Designing a minibinder against a putative Gordonia acetyltransferase

The binder covers an exposed strand near the N-terminus of the target, a putative acetyltransferase from Gordonia, along with neighbouring loops and part of a helix. In the 66-residue starting design, the first strand pairs with this target strand while the first helix lies alongside. Nothing here comes from a binding experiment: every structure and outcome is a prediction.

Target sequence: MTSTSPLITVETRPVDDAGARTCLASYIAELRQRFPGGFDTNVSPTDLTPPQGMLFVAHVDDEARGIVGVRFIDDDSAEIKRMWVDPRARGIGLARRLLSAAEDYVAASGRTSVLLDTHASLTEAIALYRSSGYAQTTPYNDNPYAELWFRKTL

Starting design: MADTPRERAAARLEELIELHPGEPFMVYMEFEIGGRTIRATLDADPDDGDAVEQFREFLRRLEAEQ

Predicted structure:
Amino acid sequence: MTSTSPLITVETRPVDDAGARTCLASYIAELRQRFPGGFDTNVSPTDLTPPQGMLFVAHVDDEARGIVGVRFIDDDSAEIKRMWVDPRARGIGLARRLLSAAEDYVAASGRTSVLLDTHASLTEAIALYRSSGYAQTTPYNDNPYAELWFRKTL
Amino acid sequence: MADTPRERAAARLEELIELHPGEPFMVYMEFEIGGRTIRATLDADPDDGDAVEQFREFLRRLEAEQ
């Protein structure tokens, strides 16, 4: 541990933000390597822009090191998409901070339900969701690349 | 000389204000001062400038206490 801790931020950013785009590209590259049979990368930029949603970027000092997107499904619920943390910034709670920011945004919109889907091999992500109050649920979408679906009531 | 995390927090706030002219934004910040971990969130609304100014004052007061 250094004598000086970094500044960690989680902040709203537009989808065309340079750091956001870099993180998204890294997310896509990682998923393509992990799932050569395919992964759903089709989320319209407008889905992660107000009023349809929001994008959050995590920084460690000046470096963008993670993202998460919120997409509003309806008046009661929202979906978490594009959760990614740079391997260089793992182990410092960044994913939990991103998830918390996304949940707070959903709550501020008056919605009470947060949904997400994931692949069963992503065991660390699944552990994060379960420890954050998400429970496995039946499918709420027809994403052919998802194996598990989760829901949290805020 | 290198900026402290608090100085970087203040600079990041001003950057976000410029990035979101007339638009709402949110920022969560976490950093250490004197061995204490500071965690704070701003939900900025362009129609309510008091929240941004209160957050600026919060950051300034941390300097005075440490």

Each design is made from, and compared with, the best so far, called the working design. Mutations are always in the binder.

1. Arg8, in the first helix, forms a salt bridge with the target's Asp61. What does changing arginine 8 to lysine do? Result: The modelled interface improves, and this becomes the working design. Lys8 keeps the bridge and packs against target Leu7 and Asp61, while binder Val27 gains contact with target Thr9. The slimmer side chain may fit more closely.

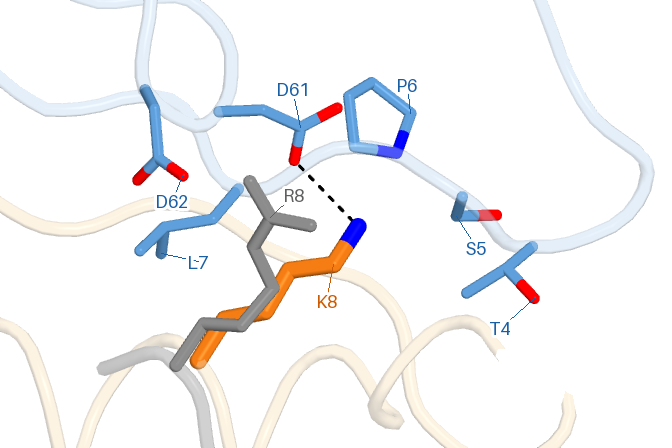
Arginine 8 to lysine near target Leu7 and Asp61, with the old side chain gray, the new one orange and target residues blue. Each close-up shows one of several predicted models, with close polar atoms joined by dashes; some don't hold up in repeat predictions, and the text doesn't count them.

2. Lys8 contacts target Leu7 and Asp61. Tyr28, in the first strand, pairs with target Val10, packs against it and Arg97, and hydrogen-bonds to Arg97. What follows from lysine 8 to phenylalanine with tyrosine 28 to phenylalanine? Result: The design underperforms badly in silico. Phe8 touches target Leu7 and Asp62, but the salt bridge is gone, and Phe28 loses the Arg97 hydrogen bond. Either mutation could be responsible.

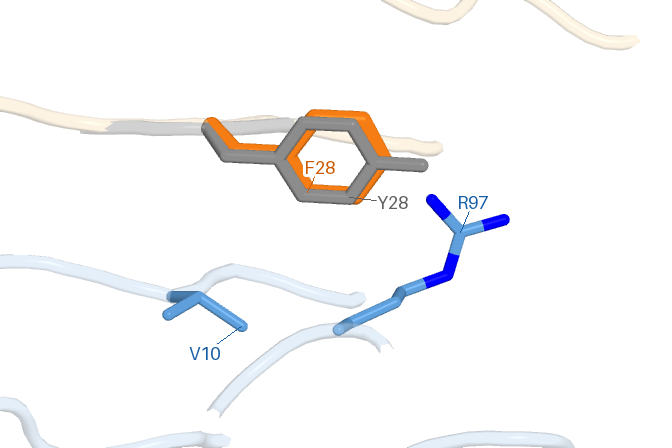
Tyrosine 28 to phenylalanine, with target Val10 and Arg97.

3. With Tyr28 lying against target Val10 and Arg97, how does tyrosine 28 to valine fare? Result: The modelled interface is about as good, and the working design stays. Val28 keeps only the backbone pairing with Val10, and binder Met29 gains contact with target Thr9. The ring and its hydroxyl appear dispensable, perhaps because valine suits a strand well.

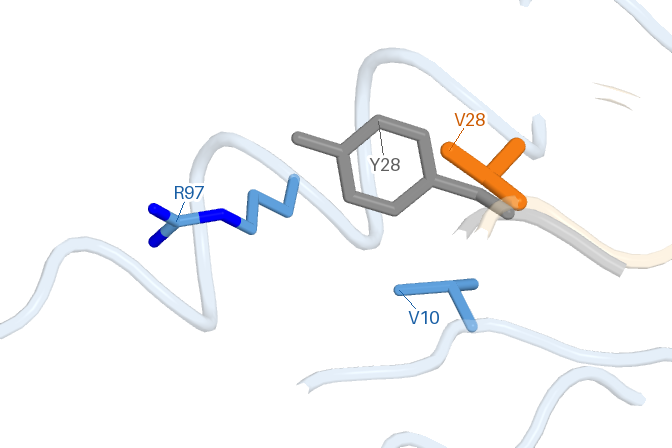
Tyrosine 28 to valine, with target Val10 and Arg97.

4. Glu30, two places along from Tyr28, pairs with target Ile8 and forms a salt bridge with Arg97, which Tyr28 also touches. What about tyrosine 28 to phenylalanine with glutamate 30 to arginine? Result: A much weaker binder is expected, with no reliable placement on the target. A positive charge facing Arg97 is a plausible cause, though the mutations are not separated.

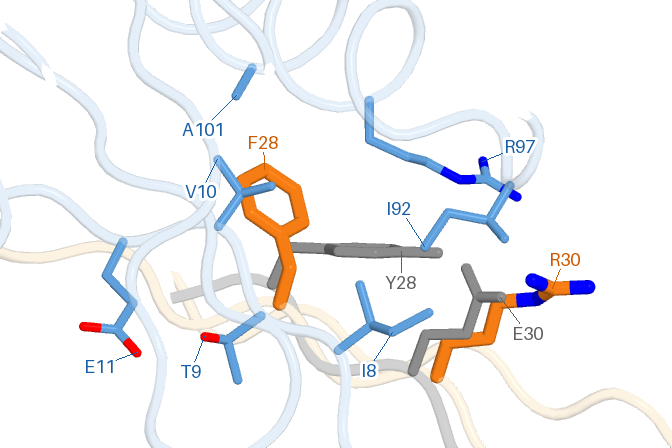
Tyrosine 28 to phenylalanine and glutamate 30 to arginine, overlaid on the earlier pose near target Ile8, Val10 and Arg97.

5. His20, in the loop after the first helix, hydrogen-bonds to the backbone of target Thr12. What happens with histidine 20 to alanine? Result: The modelled interface deteriorates sharply, leaving the binder's position uncertain. Alanine's side chain cannot make that bond, which may secure one end of the strand pairing.

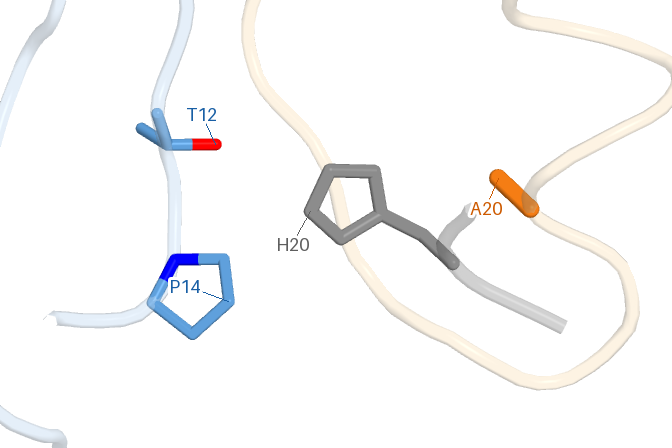
Histidine 20 to alanine, with target Thr12 and Pro14.

6. In the first helix, Ala9 touches target Leu7 and Leu19 touches target Arg13. How does alanine 9 to arginine with leucine 19 to phenylalanine compare? Result: In silico it underperforms by a wide margin, and no dependable complex emerges. Both replacements are bulkier and could crowd the helix against the target, but neither can be singled out.

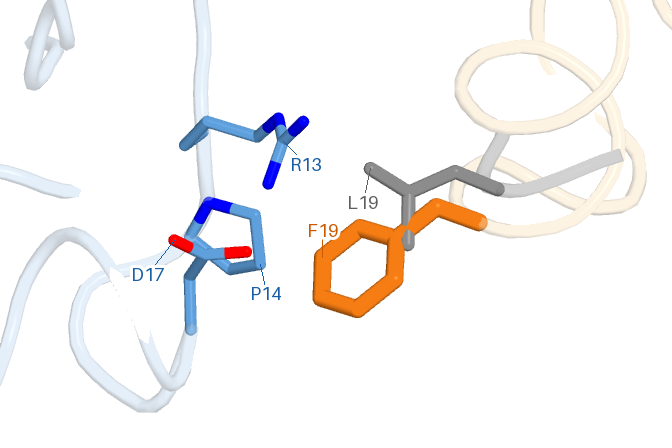
Leucine 19 to phenylalanine, with target Arg13, Pro14 and Asp17.

7. Glu30 meets target Ile8 through its backbone and Arg97 through its charge. What is the effect of glutamate 30 to methionine? Result: This is expected to be a far weaker binder, and it cannot be placed with confidence. Methionine has similar reach but no charge. Together with design 4, this suggests that the acid facing Arg97 matters.

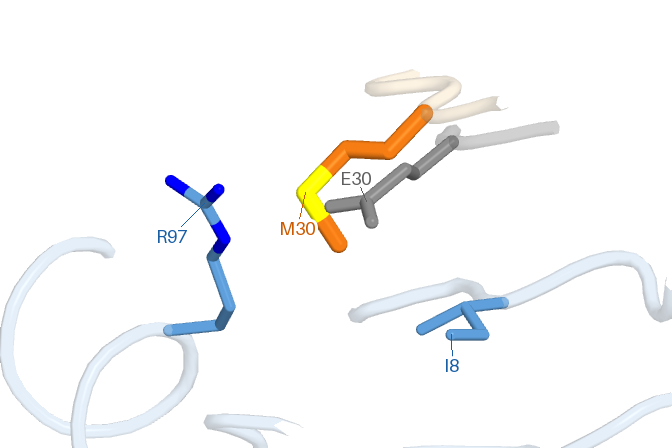
Glutamate 30 to methionine, overlaid on the earlier pose near target Ile8 and Arg97.

8. Arg12, in the first helix, forms salt bridges with target Glu11 and Asp62, hydrogen-bonds to Thr9 and the Asp61 backbone, and rests on His59 near Arg13. Binder His20 bonds to target Thr12. What comes of arginine 12 to lysine with histidine 20 to tyrosine? Result: The modelled interface deteriorates severely, with no trustworthy arrangement. Lysine offers fewer hydrogen bonds and tyrosine needs more room, so either might be the cause.

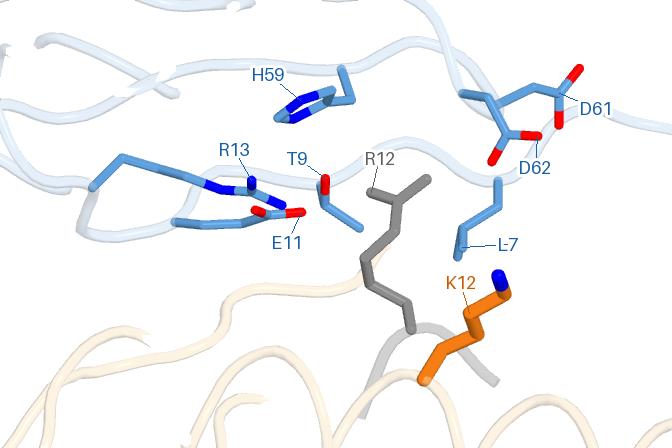
Arginine 12 to lysine, overlaid on the earlier pose near target Thr9, Glu11, His59 and Asp62.

9. Pro5, at the start of the first helix, lies against target Thr4 and Ser5. What does proline 5 to leucine do? Result: The design underperforms heavily in silico. Leu5 touches target Leu7 instead, and binder Lys8, Val27 and Glu32 lose their packing against target Asp61, Thr9 and Ser5, respectively. Proline's rigidity may help position this end of the binder.

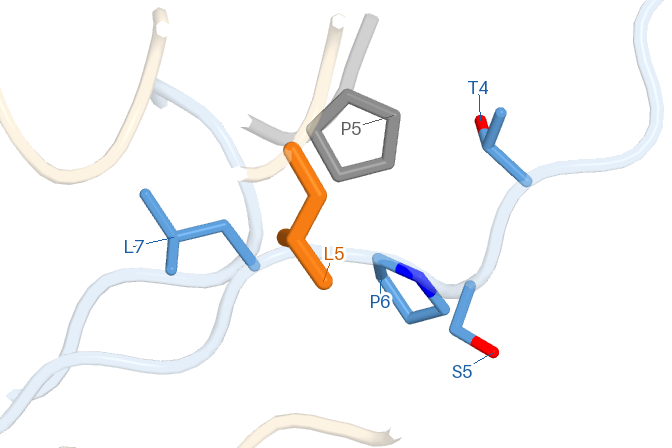
Proline 5 to leucine, with target Thr4, Ser5 and Leu7.

10. His20 reaches the backbone of target Thr12. How does histidine 20 to phenylalanine fare? Result: A much weaker binder is predicted, without a settled position on the target. Phenylalanine keeps a flat ring but lacks the polar nitrogens, so a ring alone seems insufficient.

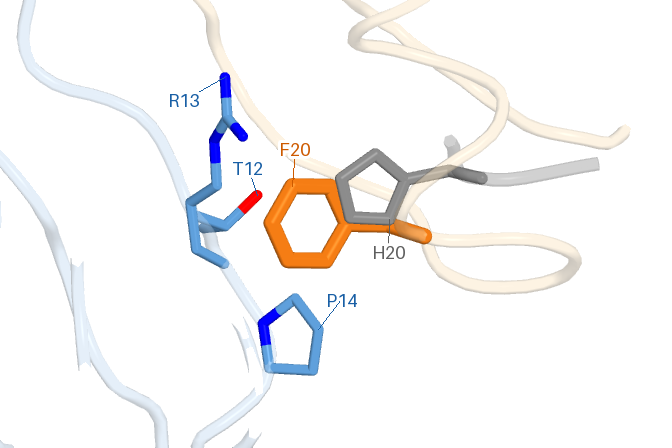
Histidine 20 to phenylalanine, overlaid on the earlier pose near target Thr12, Arg13 and Pro14.

11. At that same contact with target Thr12, what about histidine 20 to tyrosine by itself? Result: The modelled interface deteriorates greatly, and the binding mode is again unclear. Tyrosine can donate a hydrogen bond, but from farther out. All three replacements suggest that this site needs histidine's compact, polar geometry.

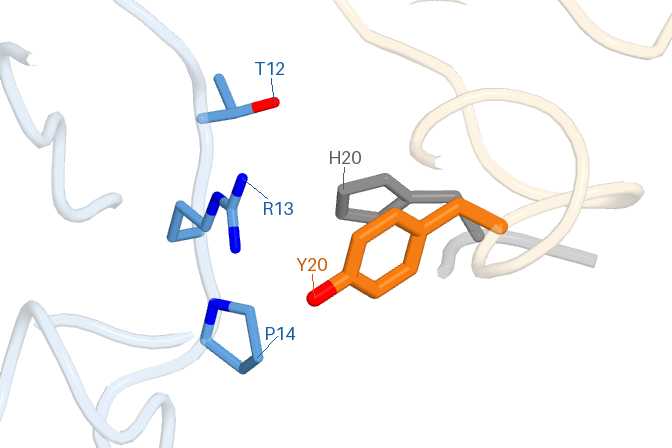
Histidine 20 to tyrosine, overlaid on the earlier pose near target Thr12, Arg13 and Pro14.

12. In the first helix, Lys8 and Glu15 form salt bridges with target Asp61 and Arg13, respectively. What follows from lysine 8 to methionine with glutamate 15 to glutamine? Result: This pair underperforms markedly in silico. Met8 still touches Asp61 and Gln15 hydrogen-bonds to Arg13, but both bridges go, as does binder Val27's contact with target Thr9. Losing two charge pairs may contribute, though their shares are unknown.

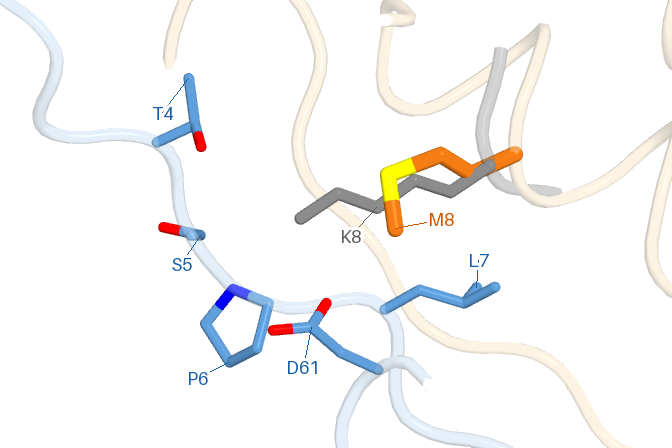
Lysine 8 to methionine, with target Leu7 and Asp61.

13. Lys8 contacts target Leu7 and Asp61, and Leu16, in the same helix, packs against target Glu11. How does lysine 8 to glutamate with leucine 16 to tryptophan compare? Result: It is expected to be a stronger binder and becomes the working design, carrying both mutations forward. Trp16 lies against target Arg13 and Pro14, while Glu8 touches Asp62 despite their like charges. Binder Pro5 and Arg6 gain contact with target Leu7, and Pro5 with Asp61. Binder Glu15 loses its salt bridge, and Arg12 its hydrogen bonds to target Thr9 and Asp61. Tryptophan's broad ring suits arginine and proline and may outweigh these losses, but neither mutation is tested alone.

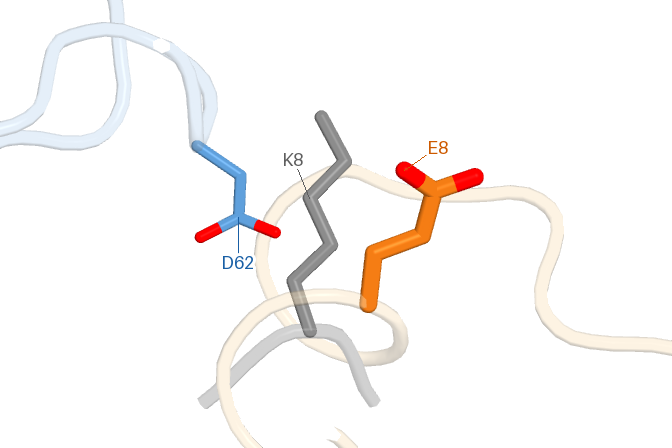
Lysine 8 to glutamate beside target Asp62, with the old binder overlaid on the new pose.

14. Tyr28 now pairs with and packs against target Val10 only. What happens with tyrosine 28 to tryptophan? Result: The modelled interface deteriorates drastically, and no convincing complex forms. Since valine was tolerated earlier, the double ring may be too large for this spot.

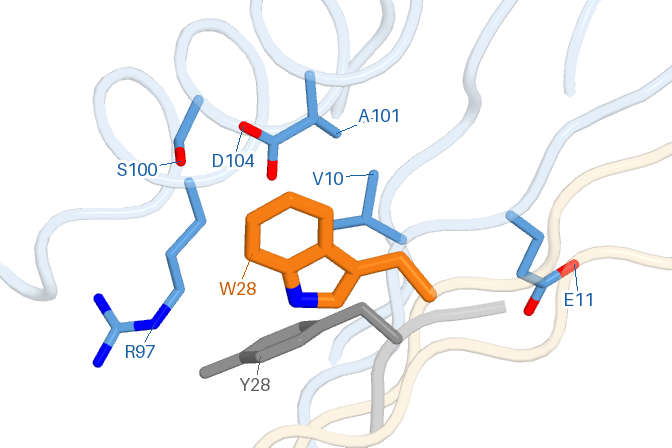
Tyrosine 28 to tryptophan, overlaid on the earlier pose near target Val10, Arg97 and Ala101.

15. Arg12 still bridges target Glu11 and Asp62 and rests on His59. What does arginine 12 to lysine do alone? Result: A far weaker binder is expected, its placement unresolved. Charge alone seems inadequate; arginine's flat, branched tip is probably better able to engage both acids.

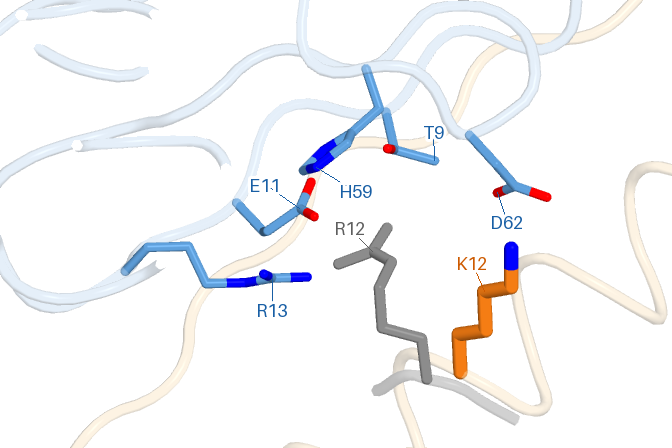
Arginine 12 to lysine, with target Glu11, His59 and Asp62.

16. In the first strand, Tyr28 pairs with target Val10 and Met29 packs against target Thr9. What comes of tyrosine 28 to lysine with methionine 29 to aspartate? Result: The design underperforms badly in silico and finds no reliable position. Lysine could be repelled by target Arg97, and aspartate tends to destabilize strands, but their effects cannot be told apart.

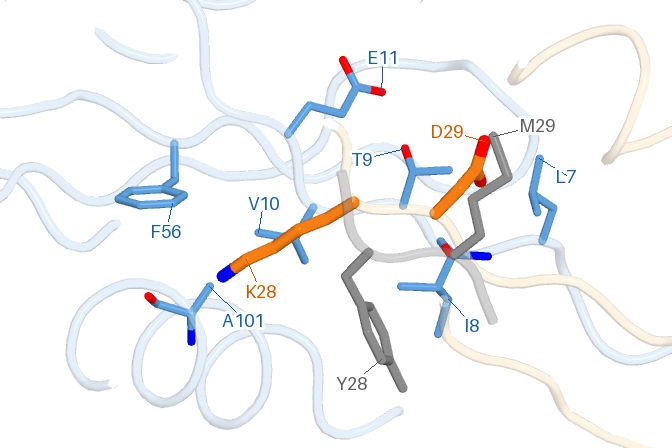
Tyrosine 28 to lysine and methionine 29 to aspartate, overlaid on the earlier pose near target Thr9, Val10 and Phe56.

Design 13 is the best overall. It differs from the start by arginine 8 to glutamate and leucine 16 to tryptophan, outperforms it in silico, and has a confidently predicted interface.

Final design: MADTPREEAAARLEEWIELHPGEPFMVYMEFEIGGRTIRATLDADPDDGDAVEQFREFLRRLEAEQ

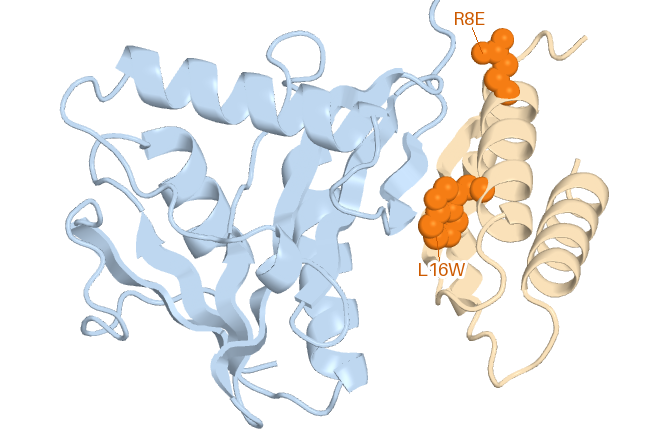
The final complex, with the target pale blue, the binder pale orange and side chains that differ from the start as orange spheres.

For this target, the predictions favor a binder strand whose positions 26, 28 and 30 pair backbone to backbone with target Thr12, Val10 and Ile8. They favor an acid at binder position 30 facing target Arg97, arginine at 12 between target Glu11 and Asp62, and proline at 5. Histidine is favored at 20, although it makes no evident target contact in the final model. Tryptophan at 16 against target Arg13 and Pro14 is favored in combination with glutamate at 8, so a positive charge at 8 is not essential. Position 28 accepts tyrosine or, in the earlier background, valine. The predictions argue against tryptophan at 28, lysine at 12, leucine at 5, removing the charge at 30, and alanine or larger rings at 20.